# Changes to a nanobody modelled against the ribonuclease P protein component

The target was the ribonuclease P protein component of a Gammaproteobacteria bacterium.

Target sequence: MVAEWSFPRTRKLRKPDEFGRVYRDNQHRVRGQYFTVLAFSRFREVDNNCAGDTIRQSIGVTRLGVVVSKKVSKLAVQRNRIKRLIRESFRHQDFLPKGVDFVVIAKPKASQASNEQLVKELTDLWKKVHRRCATYSSP

Starting nanobody, numbered sequentially along the chain: EVKLVESGGGLVQPGGSLRLSCAASGSIDDLIRMGWYRQTPGKQRDLVADIFDDIGAYYGDSVKGRFTISRDNTKNTVYLQMNSLKPEDTAVYYCYGNDYDIPRYWGQGTQVTVSS

Modelled complex:
């Protein structure tokens, strides 16, 4: 018997329309001094058999988009440092909901912050957004 | 805070062109996304086009190939060049923007009317 993944691996958002959907239609948004995290839960409505009710069911794998613009730093090495910290903080989350597109947006102040400061805030933001997504995705 | 002001709307014949402008003021260095929605009476706002800092531009299917969005950071302005206009393009066009804290800023709207 093949073991199933209990926690699907992250996929990367790449196209403008994928980012745009999260910006336009996110259900949850958490903010810090250095980052904003947006969450868009993907659902489809399914009929509840003969009861006539509808329920929502999360679909697909959870994905991550990372936005670190040149306004944060003109130095590519600095932008890549921040991107790496975001991705690593996401990988360390134990309880990612299924079917969510996350976008993490760095603010200019992030360029002046230490790795410790950035990771601490990211950890706090992931906890906040996960709580909101878990509540929202529970029909 | 950010303030958005649209201009450039008006009356135009089918097949004509208009250029809309949206000037941003306030904390504009924080704007990472700017764009345009449009709305006809009794309907929800439809995405026309937007432009993300460092990601690129997106266009709604009904305007792809006819409209072009661009951004001039020196004037803190986003433009919508609308070519080959059709009566179906008649709407109020709203500029919008998001910053890093992701409040959604909206302009007051500008009327575009395409009629013979």
């Amino acid at each position: 018997m093949v073991a199933e993944w209990s926690f699907p691996r992250t996929r990367k958002l790449r196209k403008p329309d994928e980012f745009g959907r999260v910006y336009r239609d996110n259900q949850h948004r958490v903010r810090g001094q250095y980052f904003t995290v947006l969450a868009f839960s993907r659902f489809r409505e399914v009929d509840n058999n003969c009861a006539g009710d509808t329920i929502r069911q999360s679909i697909g794998v959870t994905r991550l988009g990372v936005v670190v613009s040149k306004k944060v730093s003109k130095l590519a090495v600095q932008r890549n440092r921040i991107k790496r910290l975001i991705r690593e903080s996401f990988r360390h989350q134990d309880f990612l909901p299924k079917g969510v597109d996350f976008v993490v947006i760095a603010k200019p102040k992030a360029s002046q912050a230490s790795n410790e400061q950035l990771v601490k805030e990211l950890t706090d933001l992931w906890k906040k957004v996960h709580r909101r997504c878990a509540t929202y995705s529970s029909p | 805070e950010v303030k958005l002001v649209e201009s450039g709307g008006g009356l135009v014949q089918p097949g004509g062109s208009l250029r809309l402008s949206c000037a941003a003021s306030g904390s504009i260095d924080d704007l990472i996304r700017m764009g345009w929605y449009r709305q006809t009476p009794g309907k929800q706002r439809d995405l026309v086009a937007d432009i993300f800092d460092d990601i690129g531009a997106y266009y709604g299917d009904s305007v792809k190939g006819r409209f072009t969005i661009s951004r001039d950071n020196t004037k803190n302005t986003v433009y919508l060049q609308m070519n080959s206009l059709k009566p179906e393009d008649t709407a109020v066009y709203y500029c919008y923007g998001n910053d890093y804290d992701i409040p959604r800023y909206w302009g007051q709207g500008t009327q575009v009317t395409v009629s013979s």

All structures were computed, so every effect on binding is a prediction and not a measurement.

## CDR3 and CDR1

Introduced into the starting binder, p.Pro103Asp was predicted to be a large improvement for binding. The proline in CDR3 had made no stable contact, whereas the aspartate formed salt bridges with Arg29 and Arg31 on a strand of the target. Binder Ile32 lost its packing against target Tyr23. A carboxylate suits paired arginines, but replacing proline also frees the backbone, and either effect could have contributed. This variant became the incumbent, the best design so far and the basis for further changes.

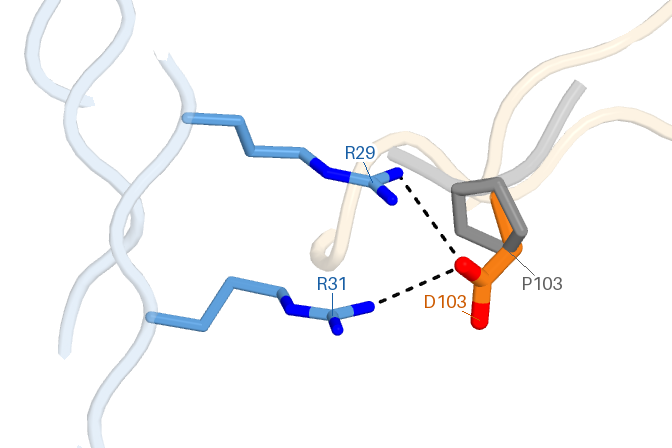
Close-up of p.Pro103Asp with target Arg29 and Arg31, showing the old side chain in gray, the new one in orange and target residues in blue. In every panel, a dashed line is a polar contact in that particular model; the discussion ignores those that don't recur across predictions.

Predicted binding strength for the p.Asn98Asp variant seemed level with that of the incumbent. Both side chains only grazed target Tyr23 from CDR3, and the added charge found no partner. The change was not kept.

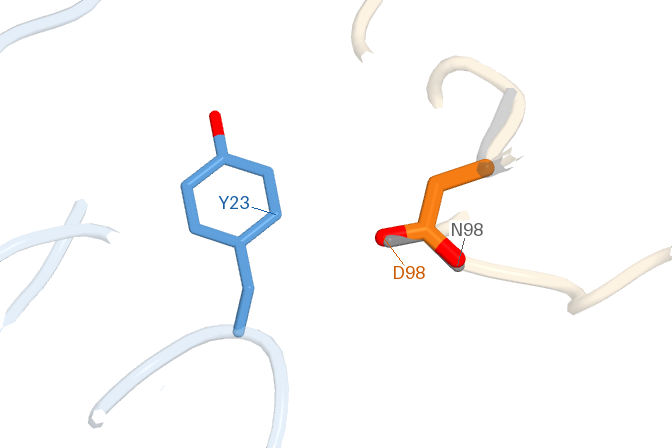
Close-up of p.Asn98Asp with target Tyr23.

The pair p.Ile32Tyr + p.Asp101Glu seemed to diminish predicted affinity sharply and was discarded. In the incumbent, Ile32 of CDR1 lay against target Val67. Asp101 of CDR3 packed against target Arg31, formed a salt bridge with Lys107 and hydrogen-bonded through its backbone to Arg29. The variant could not be placed reliably on the target. A bulky ring or a longer acid might each have disturbed the fit, but their effects could not be separated.

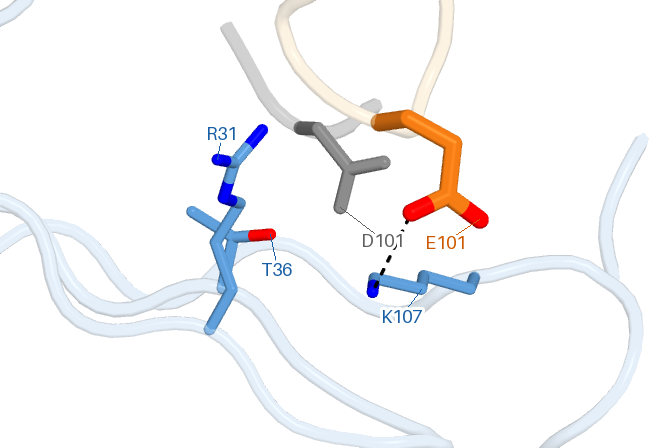
Close-up of p.Asp101Glu with target Arg31, Thr36 and Lys107.

## CDR2 and CDR3 positions 100 and 101

In this binder, p.Ile55Gly was a predicted setback for binding and was rejected. The CDR2 isoleucine had rested on target Pro16 and Phe19, while glycine made no lasting contact. Binder Asp30 and Asp54 also lost their packing against target Lys71 and Ser69, respectively, and binder Asp50 lost its salt bridge to target Arg24. These wider losses suggested that glycine had loosened the loop as well as removing nonpolar surface.

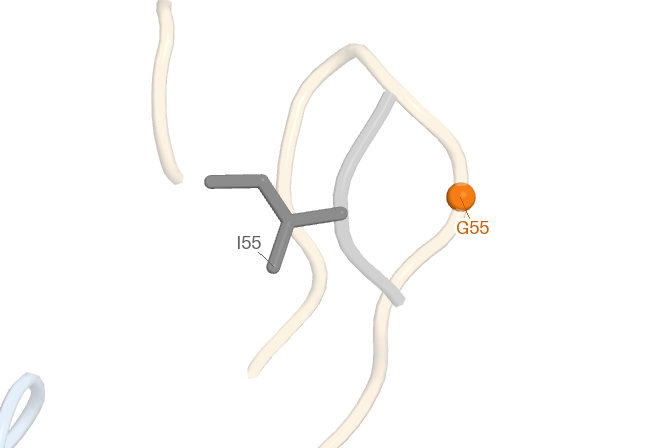
Close-up of p.Ile55Gly, with the old binder laid onto the new pose and no target residue near enough to be drawn.

Computed binding strength for the p.Tyr100Asn + p.Asp101Arg variant was far lower than for the incumbent, which was retained. Binder Tyr100 had packed against target Ile105, Lys107 and Pro108, with a hydrogen bond to Ser69 and another from its backbone to Thr36. No dependable pose emerged for the variant. Asparagine removed a broad ring, and arginine put a positive charge where the binder had faced target Arg31 and Lys107. Either might have been responsible.

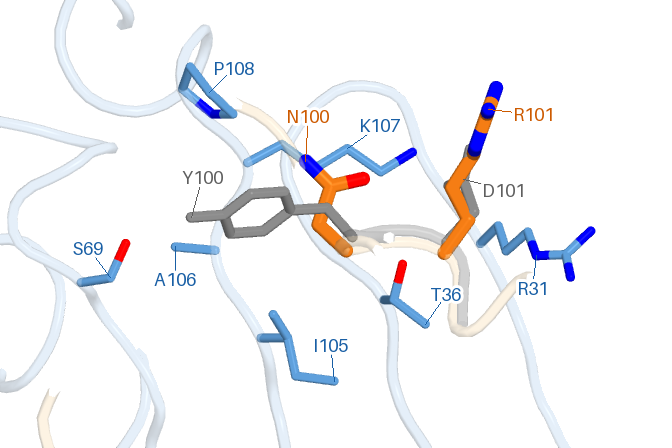
Close-up of p.Tyr100Asn + p.Asp101Arg with target residues including Arg31, Thr36, Ile105, Lys107 and Pro108.

Together, p.Gly56Ser + p.Tyr58Leu seemed to leave predicted affinity intact, and neither was adopted. Serine, like glycine, only brushed target Pro16 from CDR2. Leucine kept the tyrosine's packing against target Asp17 and also reached Pro16, while binder Phe52 gained contact with target Val67. The salt bridge from binder Asp50 to target Arg24 disappeared, as did the hydrogen bond from binder Tyr100 to target Ser69. The gains may have offset the losses, or these contacts may have mattered little.

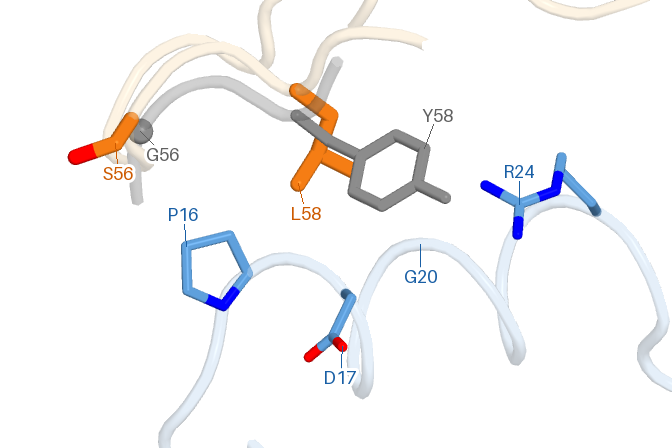
Close-up of p.Gly56Ser + p.Tyr58Leu with target Pro16, Asp17, Gly20 and Arg24.

Also in CDR2, p.Asp54Ile was predicted to be a neutral change for binding and was not carried forward. The aspartate had packed against target Ser69 and hydrogen-bonded to the backbone of Lys70. Isoleucine gave up that bond but packed against both Val67 and Ser69 of the target, apparently an even exchange of polar for nonpolar contact.

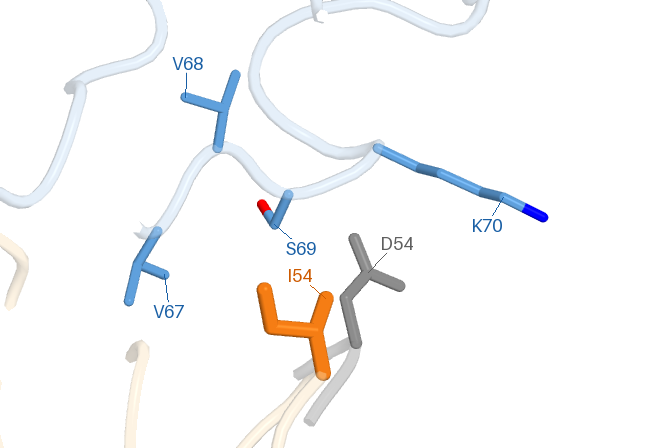
Close-up of p.Asp54Ile with target Val67, Val68, Ser69 and Lys70.

Modelled binding strength for the p.Asp54Tyr variant also seemed level with the incumbent's. The ring lay along target Val68, Ser69 and Lys70 without the aspartate's hydrogen bond, and binder Ile55 gained packing against target Tyr23. Position 54 thus appeared to need neither a negative charge nor a small side chain. The incumbent stood.

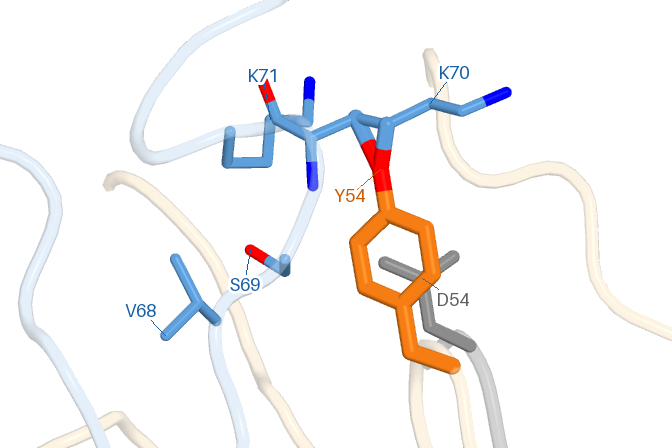
Close-up of p.Asp54Tyr with target Val68, Ser69, Lys70 and Lys71.

## CDR3 along the target's strands

The change p.Asp103Gln seemed to leave computed affinity intact. Glutamine lost the salt bridges to target Arg29 and Arg31 and only skimmed Arg29, while binder Asp101 gained a hydrogen bond to target Thr36. The salt bridges were therefore dispensable in the model. The earlier gain at position 103 may have come largely from removing proline, or the new hydrogen bond may have compensated here. Asp103 stayed in the incumbent.

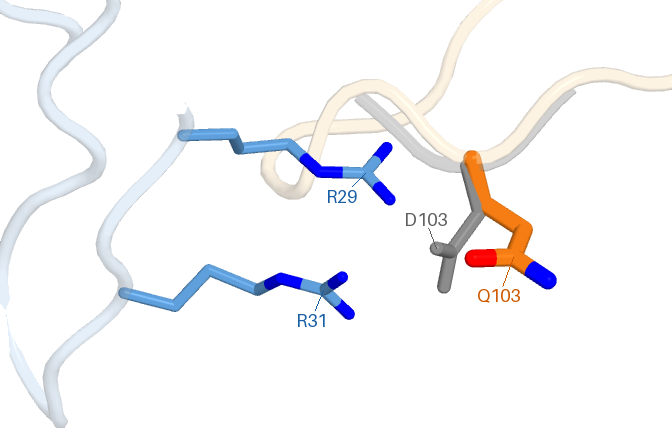
Close-up of p.Asp103Gln with target Arg29 and Arg31.

Introduced alone, p.Tyr100Ser was a predicted setback for binding and was dropped. Serine preserved the backbone hydrogen bond to target Thr36 but lost the bond to Ser69 and the packing against Ile105, Lys107 and Pro108. Binder Asp30 exchanged its salt bridge and packing with target Lys71 for contact with Pro108. Binder Asp54 left target Ser69, and binder Ile32 regained target Tyr23. A small side chain probably could not fill the space that the ring had occupied.

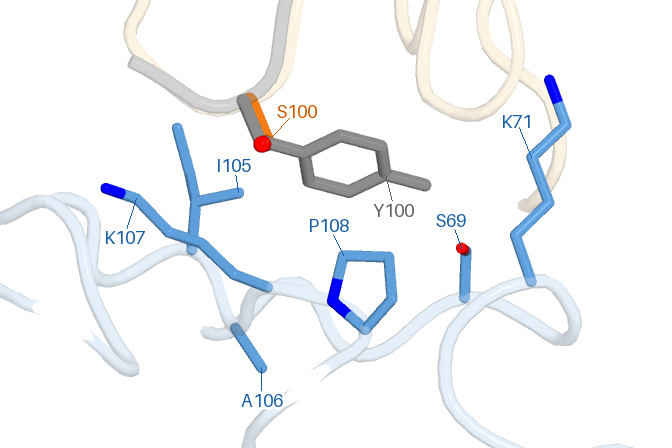
Close-up of p.Tyr100Ser with target residues including Ser69, Ile105, Lys107 and Pro108.

Predicted binding strength for the p.Ile102Met variant was higher than for the incumbent, which it replaced. Both residues packed against target Tyr23, Leu38 and Ile105 and made a backbone hydrogen bond to Arg29, so the contacts alone did not explain the gain. The flexible, unbranched methionine may have settled more closely into this largely nonpolar patch between helix and strands.

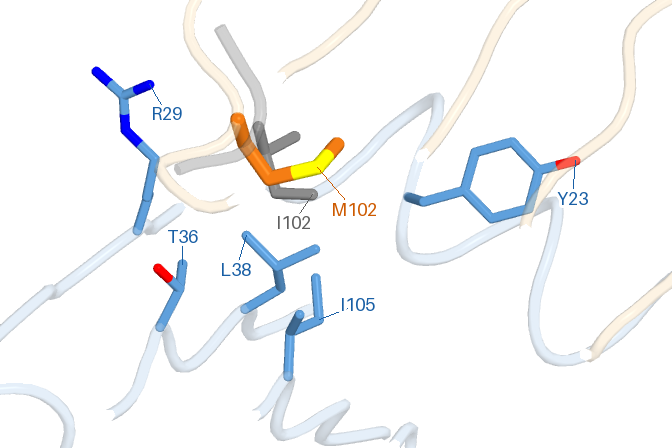
Close-up of p.Ile102Met with target Tyr23, Arg29, Thr36, Leu38 and Ile105.

Tested again, now alongside Met102, p.Asn98Asp seemed to diminish predicted affinity and was not kept. Neither residue held a contact with the target, and the only gain was a backbone hydrogen bond from binder Leu31 to target Lys71. The contacts did not account for the decline. A change that had looked neutral in one background was unfavorable in a closely related one.

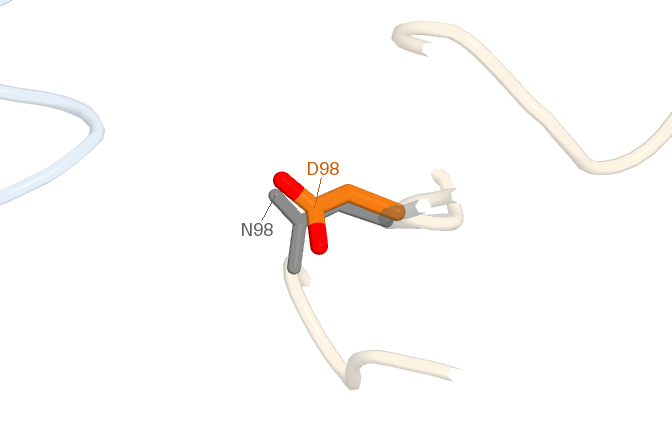
Close-up of p.Asn98Asp, with no target residue near enough to be drawn.

## CDR2 and the adjoining CDR3 contacts

Introduced together, p.Asp54Trp + p.Asp101Gln were predicted to be a large setback for binding, and the incumbent remained. Binder Asp54 had packed against target Ser69 and hydrogen-bonded to its backbone, whereas tryptophan lay against target Tyr23 and Val67. Gln101 kept the contacts with target Arg29 and Arg31 but replaced the salt bridge to Lys107 with a hydrogen bond and packing. Binder Ile32 gained contact with target Ile105. The tolerance already seen at position 54 cast suspicion on the lost charge at 101, although the bulk of tryptophan could not be excluded.

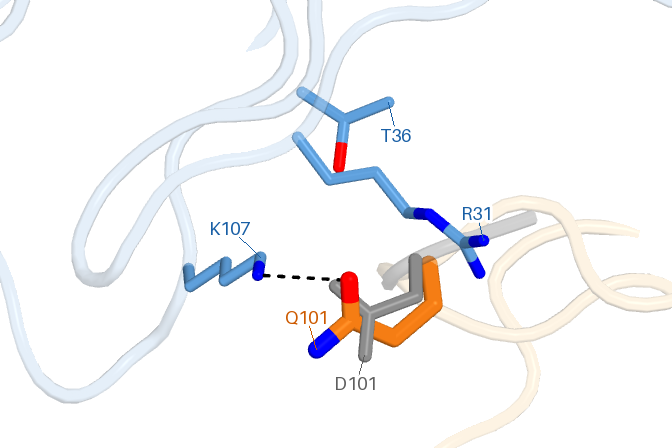
Close-up of p.Asp101Gln with target Arg31, Thr36 and Lys107.

Computed binding strength for the p.Asp54Phe + p.Gly56Ile variant seemed higher than for the incumbent, and both changes were carried forward. Phenylalanine gave up the contacts with target Ser69 and packed against Lys71, whose long aliphatic stem can support a ring. Ile56, like the glycine before it, had no persistent contact. Binder Asp53 gained packing against target Val67, binder Ile55 left target Pro16 and Phe19, and binder Arg71 no longer sat near the like charge of target Lys71. CDR2 appeared to have reseated itself, but neither change could be credited alone.

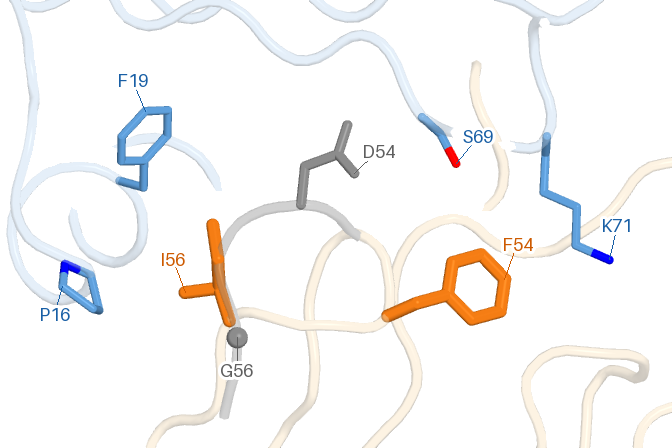
Close-up of p.Asp54Phe + p.Gly56Ile with target Pro16, Phe19, Ser69 and Lys71, the old binder laid onto the new pose.

The change p.Tyr100Ile seemed to diminish predicted affinity greatly and was rejected. Isoleucine kept the backbone hydrogen bond to target Thr36 and the packing against Lys107, but reached neither Ile105 nor Pro108. Binder Asp53 lost its hydrogen bond and packing with target Ser69, which binder Phe54 now touched. Taken with the serine variant, this suggested that the site called for the reach and flat face of a ring, and that hydrophobicity alone was insufficient.

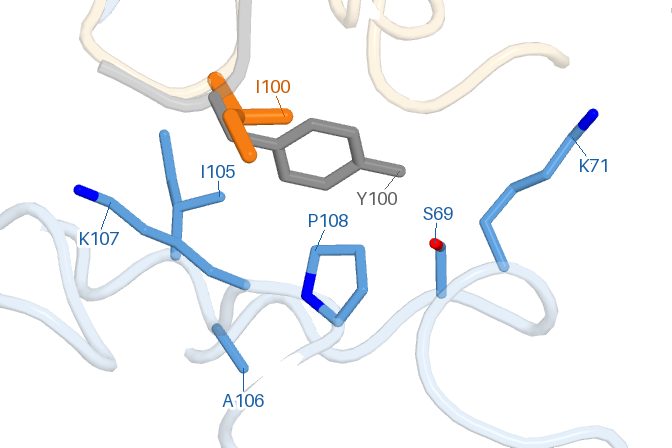
Close-up of p.Tyr100Ile with target residues including Ser69, Ile105, Lys107 and Pro108.

In CDR2, p.Asp50Leu was predicted to be a large setback for binding and was not adopted. The aspartate had hydrogen-bonded to target Tyr23, while leucine made no stable contact and the pose shifted. Binder Asp30, Asp53 and Tyr100 lost packing against target Lys71, Val67 and Ile105, respectively. Binder Arg104 gained a hydrogen bond to the backbone of target Arg24, but binder Arg71 again approached the positive charge of target Lys71. The aspartate may have helped to fix the binder's orientation.

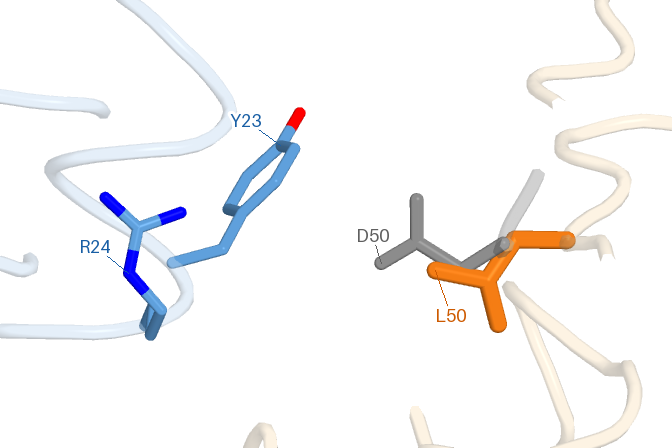
Close-up of p.Asp50Leu with target Tyr23 and Arg24.

## The assembled interface

The best design overall carried p.Asp54Phe + p.Gly56Ile + p.Ile102Met + p.Pro103Asp. It was predicted to bind far better than the starting nanobody, and its interface was modelled with confidence.

Final sequence: EVKLVESGGGLVQPGGSLRLSCAASGSIDDLIRMGWYRQTPGKQRDLVADIFDFIIAYYGDSVKGRFTISRDNTKNTVYLQMNSLKPEDTAVYYCYGNDYDMDRYWGQGTQVTVSS

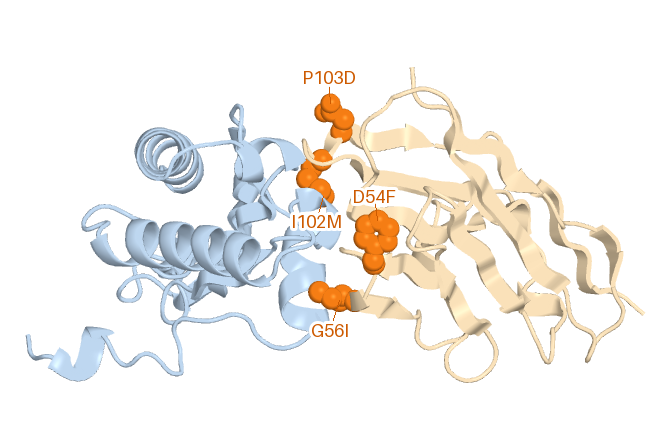
The whole final complex, with the target in pale blue, the binder in pale orange and the side chains that differ from the start as orange spheres.

The predictions favored a binder that covered the target's nonpolar patches and met the surrounding basic residues with acidic side chains. CDR3 carried much of this interface. Binder position 100 favored tyrosine, spanning target Ile105, Lys107 and Pro108, and position 102 favored methionine over isoleucine against target Tyr23, Leu38 and Ile105. Aspartate at 101, paired with target Lys107, appeared worth preserving, although it was never changed alone. Position 103, beside target Arg29 and Arg31, accepted aspartate or glutamine.

In CDR2, the models favored Asp50 as a hydrogen-bond partner for target Tyr23. Binder Phe52 covered target Tyr23, Val67 and Ile105, binder Asp53 engaged target Ser69, and Asp30 of CDR1 paired with target Lys71, but these positions were not varied. Position 54 tolerated several side chains, with phenylalanine favored in combination with Ile56.

The predictions argued against proline at binder position 103, small or branched aliphatic replacements for Tyr100, leucine at 50, glycine at 55 and, once Met102 was present, aspartate at 98. Replacing Asp101 was also best avoided, since every variant that did so was predicted to bind far more weakly.